User: The target is the NIF system FeS cluster assembly NifU N-terminal domain-containing protein from an Acidobacteriota bacterium.

Target sequence: MNQYSETFLDHYRRPRNLGDLVDSDAVAIVHNEICGDVLRVAIAVEPDTEAERRRIIAIRFKAYGCAATIAVASVISEMVVGTRVADIDRIDDDDVVAALDGLPAGRIHAVVLGRAALREAIAQLS

Starting nanobody sequence: EVQLQASGGGFVQPGGSLRLSCAASGSTSLPDVVGWFRQAPGKEREFVSAIFTDPTEYSYYADSVKGRFTISRDNSKNTVYLQMNSLRAEDTATYYCAPRGPGFDPEDYEYWGQGTQVTVSS

Predicted complex (target, then binder):
């Protein structure tokens, strides 16, 4: 894995927010049908009468796949805590890649999978 | 370290059925996710199916086997099963089972073992 940054390797070796979330508000599972990578994301949000104004207060994930899937899930989990549900799509693919200090182009599928898991979990909050 | 062994392959006619087994060795528990993969001669290894071994039992399939194959598990036997129905000639391959997750790099061949041969021919 000589092609990965030190930031990527840190997220791969010491993933943040790994595990289950007790009393989560939503759980989503997404997978890549070609390679078989799978990502489970659980989120909790602050109570608010305006659904779109709720902030993510906790996130946990389990990632089962290549190193990029794990590292991407880790960095996304850090980026979204404290973010309003309505603002999640302001974090784009380039933001995730930058937060990892680069990612090989052949690994962008991991970013797609990680953002899909988050969007699916948010969609279940309604 | 978890070691998984695939078994149950054989010869079958088109339209037939086989059940493959993937067992964890010794007293070890199944890993969180177990995947089935297959490789035909001259082709790249491809994903077939996977299952979470927790109580949710979430399972998923490659499009080419969806509706024909069913993955399941029996935690009391530390075993995952792949029930293959309506078999076709293109299902002929060596089938492997492997753990999925951190520390299980799919490019590390020690996880793949010997596999079990499935041959579908008339």

Reply: All structures and binding effects discussed here are computed rather than measured.

User: Numbering each chain sequentially, would ordering Y58V give me a better binder than I have now?

Reply: No, a far worse one is predicted. The binder's Tyr58, in CDR2, rests against target Ile29 and hydrogen-bonds to His31, both on a strand. Valine is much shorter and has no hydroxyl, so it probably fills neither role, and the variant cannot be placed reliably on the target.

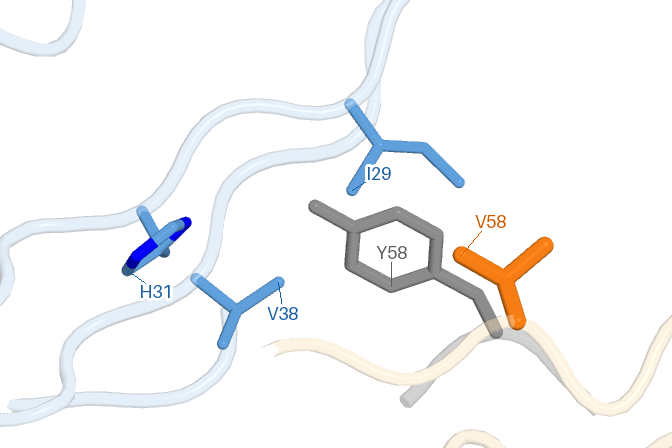
Y58V beside target Ile29, His31 and Val38, with the old side chain gray, the new one orange and target residues blue. The close-ups each come from a single predicted structure, whose polar contacts are dashed; a bond that most other predictions lack is treated as absent in the text.

User: Is F52T/D54Y/Y58P/G101R a stronger binder than the template, or a weaker one?

Reply: A much weaker one by prediction, with no dependable binding mode. In CDR2, the template's Phe52 lies against target Val38, Arg40 and Tyr64, and Asp54 forms a salt bridge with Arg40. The variant removes that ring, that charge and Tyr58, and puts a bulky arginine where CDR3's Gly101 skims target Ala63 to Gly65. Any of these could contribute.

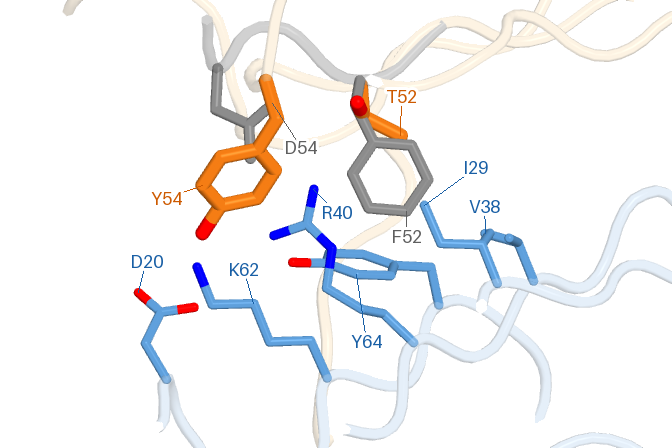
D54Y and F52T laid onto the template's pose, near target Val38, Arg40 and Tyr64.

User: So if I introduce Y58S, does binding go down?

Reply: Yes, predicted binding drops sharply, and the complex becomes uncertain. Serine keeps a hydroxyl but holds it close to the backbone, probably too far from target His31, and it has no ring to cover Ile29.

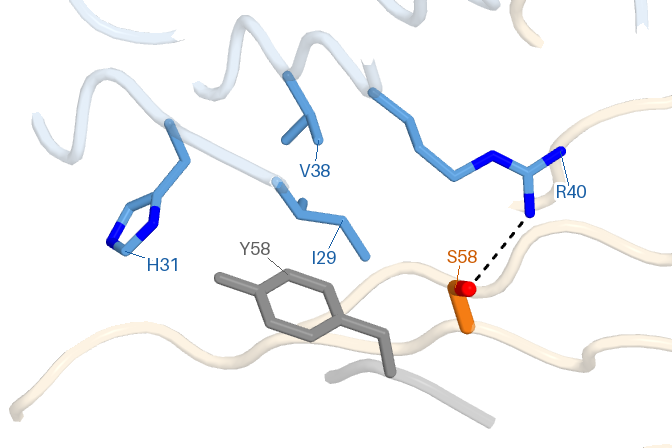
Y58S with target Ile29, His31, Val38 and Arg40.

User: Say what F104Y does to the interaction with the target.

Reply: It tightens the modelled interaction, so this variant becomes the template. Neither phenylalanine nor tyrosine at this CDR3 position makes a lasting target contact, although the binder's Phe52 now also reaches target Ile29. The added hydroxyl may act indirectly through the loop's shape, but the contacts don't establish that.

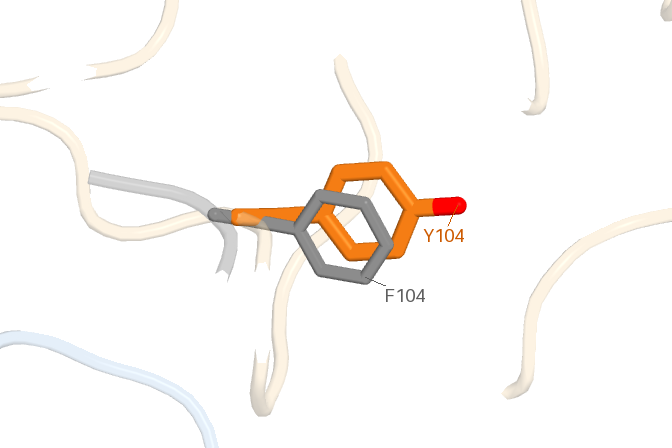
F104Y, with no target residue close enough to be drawn.

User: Does D32F/F52Y/Y58F/R100S leave the binder's affinity intact?

Reply: No, predicted affinity drops steeply, and no convincing complex emerges. In the template, CDR1's Asp32 touches target Tyr64, and CDR3's Arg100 forms a salt bridge with target Asp37. The variant enlarges the first and removes the second's charge. It also adds a hydroxyl to Phe52 and takes away the one on Tyr58, the likely partner of target His31. These effects can't be separated.

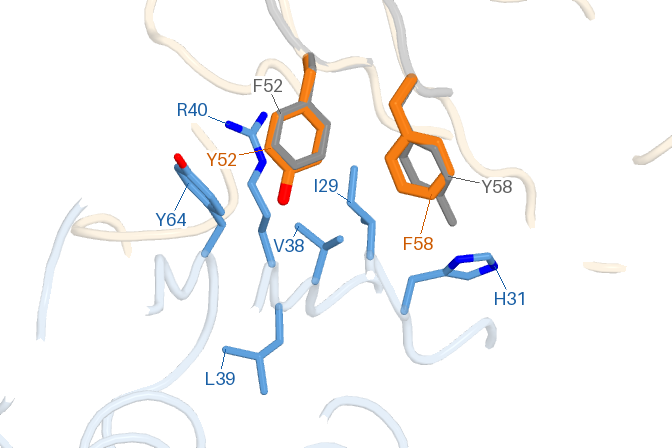
F52Y and Y58F laid onto the template's pose, near target Ile29, His31, Val38 and Tyr64.

User: How does D105S affect the binder's recognition of the target?

Reply: Recognition looks essentially the same in the prediction. Asp105, in CDR3, only grazes target Ala67, while the smaller, neutral serine settles against Cys66. That contact brings no evident gain, and the template keeps Asp105.

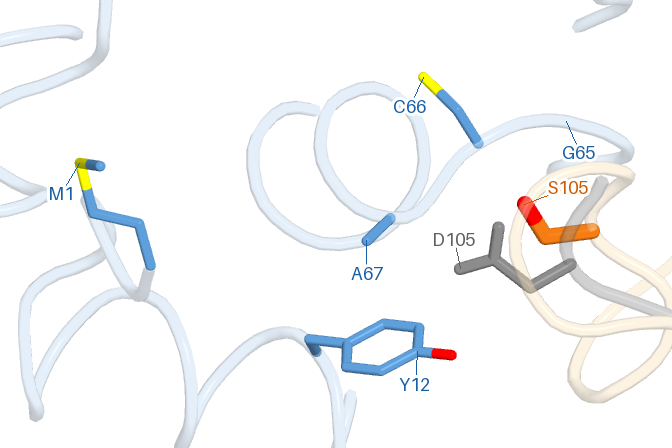
D105S near target Gly65, Cys66 and Ala67.

User: Would D32Y/Y58V/R100F/D105E give me a better binder?

Reply: No, it is expected to be far worse, with no well-defined position on the target. Large rings replace the binder's Asp32, next to target Tyr64, and Arg100, the partner of target Asp37, while the acid at 105 grows longer. Y58V was already very damaging alone, so this says little about the other mutations.

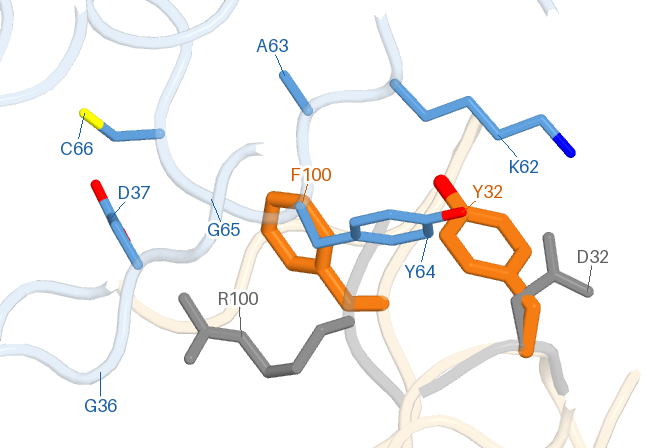
R100F and D32Y laid onto the template's pose, near target Asp37 and Tyr64.

User: Which describes P102E better, stronger than the template or weaker?

Reply: Weaker, as modelled. The template's Pro102, in CDR3, brushes target Ala63, whereas glutamate reaches Leu18. Meanwhile the binder's Asp54 gains a salt bridge with target Lys62 but comes near the like-charged Asp20. Losing proline's rigidity may let the binder shift, and a carboxylate is a poor match for leucine.

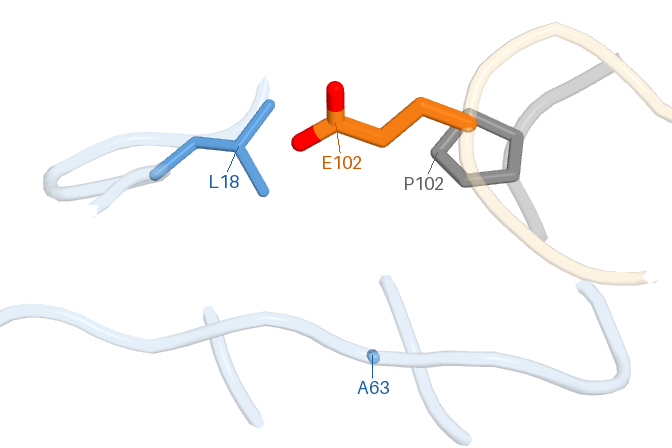
P102E with target Leu18 and Ala63.

User: If I introduce V33F, does binding go down?

Reply: Yes, computed binding falls. Both valine and phenylalanine at this CDR1 position contact target Tyr64, but the binder's Phe52 loses its contact with target Ile29. The larger ring may crowd the area and displace its neighbour.

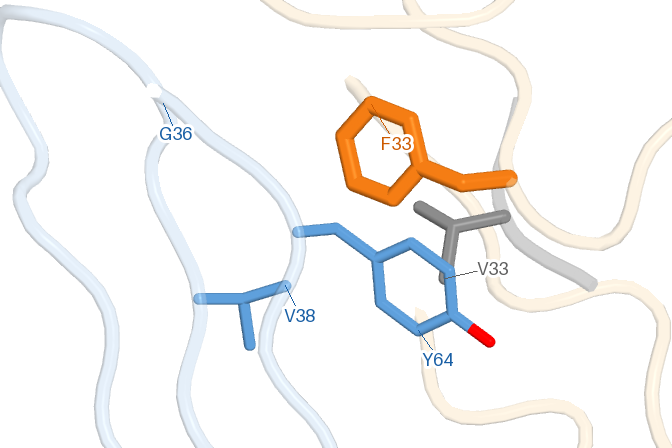
V33F beside target Gly36, Val38 and Tyr64.

User: What does D54E do to the interaction?

Reply: It loosens the predicted interaction. The binder's Asp54 pairs with target Arg40, but glutamate finds no stable partner, and the binder's Pro55 meets Arg40 instead. The charge is unchanged, so the extra methylene probably spoils the salt bridge's geometry.

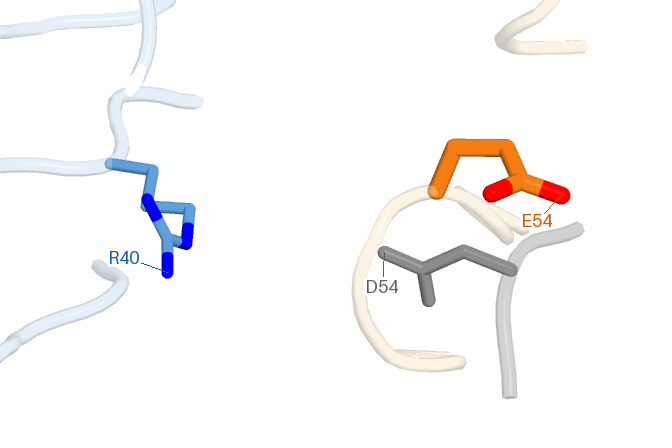
D54E and target Arg40.

User: Is affinity intact with R100G?

Reply: No, expected affinity drops a long way, and the binder's placement becomes unreliable. Arg100's salt bridge with target Asp37 goes, but so does the entire side chain, and glycine makes CDR3 more flexible. Lost bulk or loop shape could therefore be responsible, rather than lost charge.

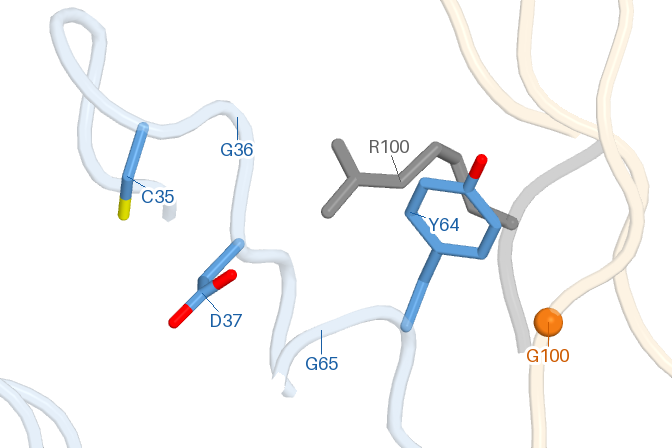
R100G near target Asp37, Tyr64 and Gly65.

User: Can you help me understand the effect of T56H on recognition?

Reply: Recognition is predicted to suffer. Thr56, in CDR2, lightly touches target Arg40, and histidine holds no consistent contact. As with P102E, the binder's Asp54 pairs with target Lys62 while approaching Asp20. This suggests a less favorable seating of CDR2, though so light a lost contact explains little itself.

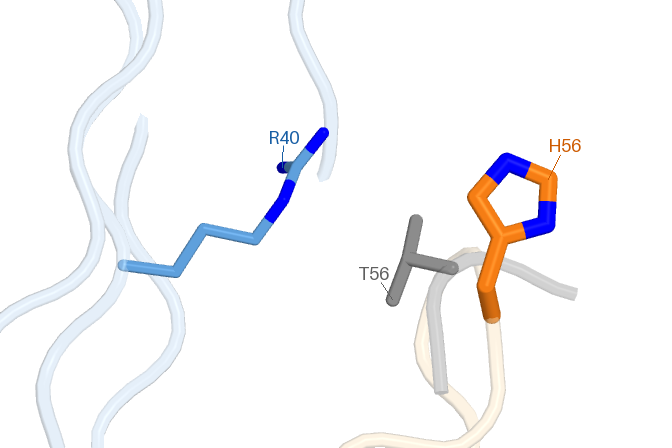
T56H and target Arg40.

User: Would ordering F52Q/Y58F/R100W/P102N get me a better binder?

Reply: No, the prediction is far worse and gives no trustworthy pose. Polar glutamine replaces the binder's Phe52 against target Ile29, Val38, Arg40 and Tyr64, and Tyr58 loses its hydroxyl. In CDR3, bulky tryptophan replaces the partner of target Asp37, and proline's constraint disappears. No one mutation can be singled out.

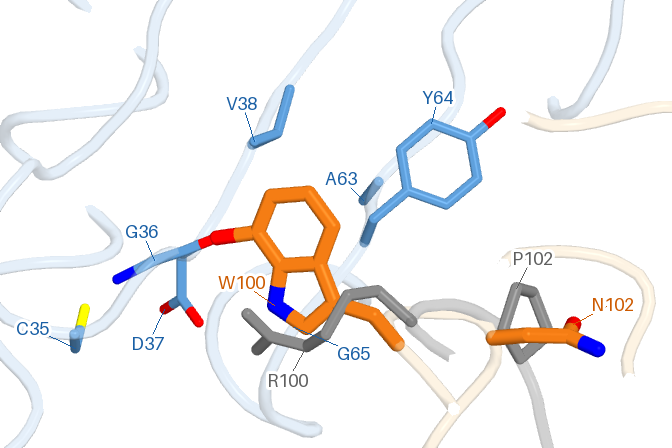
R100W and P102N near target Asp37, Ala63 and Tyr64.

User: Is Y58H stronger or weaker than the template?

Reply: Much weaker in the model, again without a settled binding mode. Histidine is aromatic and can hydrogen-bond, but it is shorter and more polar than tyrosine. Together with valine and serine, it suggests that tyrosine's full reach is needed to engage both target Ile29 and His31.

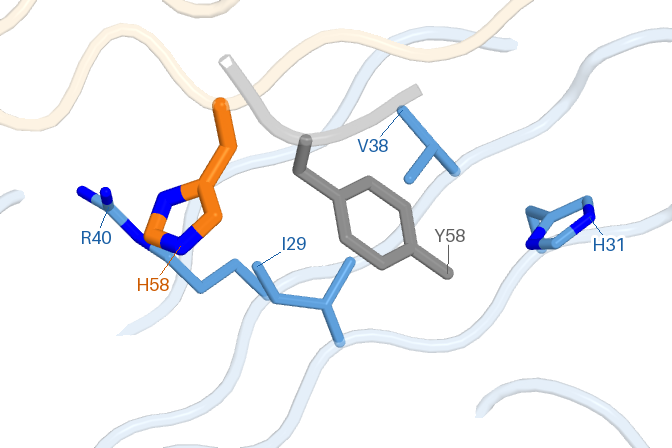
Y58H with target Ile29, His31, Val38 and Arg40.

User: So if I introduce D32V/R100V/P106Y/E110D, does binding go down?

Reply: No, predicted binding goes up, and this becomes the template. The binder's Val32 keeps aspartate's contact with target Tyr64, and Val100 leans on the same tyrosine instead of pairing with Asp37. Compact hydrophobic groups plausibly suit that ring, and the salt bridge is dispensable in this combination. CDR3 positions 106 and 110 have no persistent target contact before or after. Since the mutations arrive together, none gets individual credit.

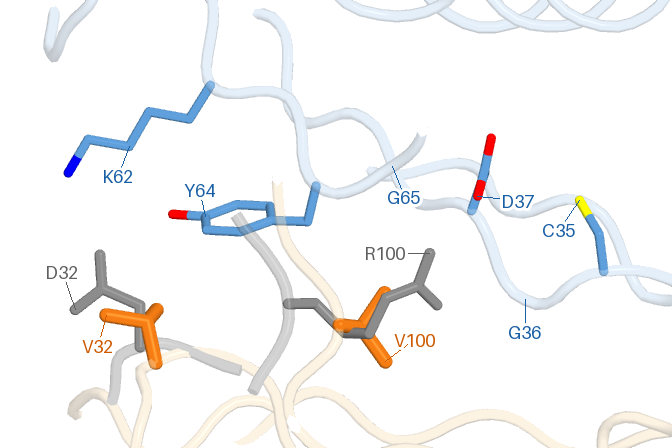
R100V and D32V near target Asp37, Tyr64 and Gly65.

User: Tell me what Y104H does to the interaction.

Reply: It tightens the computed interaction, and the mutation is kept. In the current template, Tyr104 lies against target Gly65, while histidine makes no sustained target contact. The contacts don't explain the gain, though a smaller, more polar ring may suit the CDR3 loop.

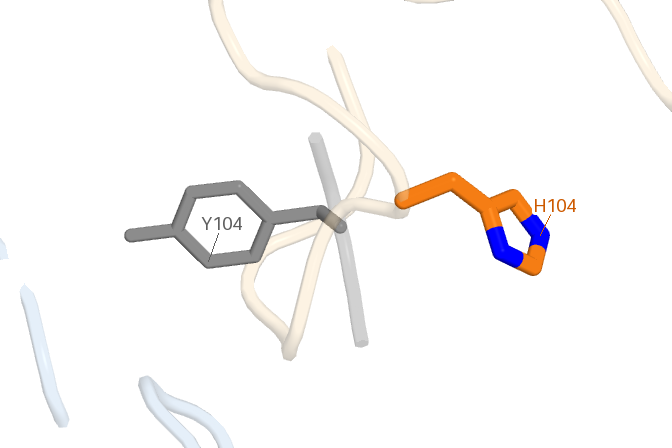
Y104H with the old binder laid onto the new pose, and no target residue close enough to be drawn.

User: Where does that leave the design?

Reply: That variant is the best overall. It carries D32V/R100V/F104H/P106Y/E110D relative to the start and is predicted to bind far better, with a confidently modelled interface.

Final sequence: EVQLQASGGGFVQPGGSLRLSCAASGSTSLPVVVGWFRQAPGKEREFVSAIFTDPTEYSYYADSVKGRFTISRDNSKNTVYLQMNSLRAEDTATYYCAPVGPGHDYEDYDYWGQGTQVTVSS

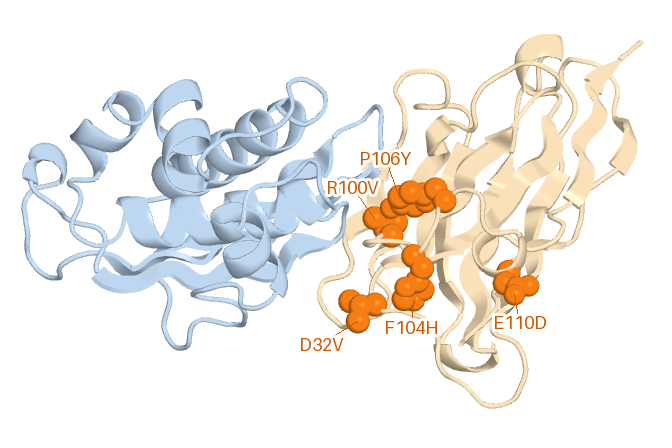
The final complex, with the target pale blue, the binder pale orange and side chains that differ from the start as orange spheres.

User: What does this target want from a binder?

Reply: The predictions favor aromatic side chains across the target's strands. The clearest preference is tyrosine at binder position 58, against target Ile29 and His31. The binder's Phe52 covers target Val38 and Tyr64. In the framework, Phe47 meets target Cys35 and Gly36, while Tyr60 contacts His31, Gly36 and Val38 and hydrogen-bonds to the Gly36 backbone. Framework Lys66 forms a salt bridge with target Glu33, despite the binder's like-charged Asp63 nearby. These framework positions are never varied, so their importance is inferred from contacts alone.

Around target Tyr64, the best model has compact hydrophobic residues, with valines at binder positions 32, 33 and 100. Position 104 favors histidine, for reasons the contacts leave unclear.

The predictions argue against shorter side chains at 58, phenylalanine at 33, glycine at 100, histidine at 56, and glutamate at 54 or 102, although Asp54's salt bridge is absent from the final model. Keeping a charge or a hydroxyl appears insufficient here unless the side chain also has the reach and shape to fit.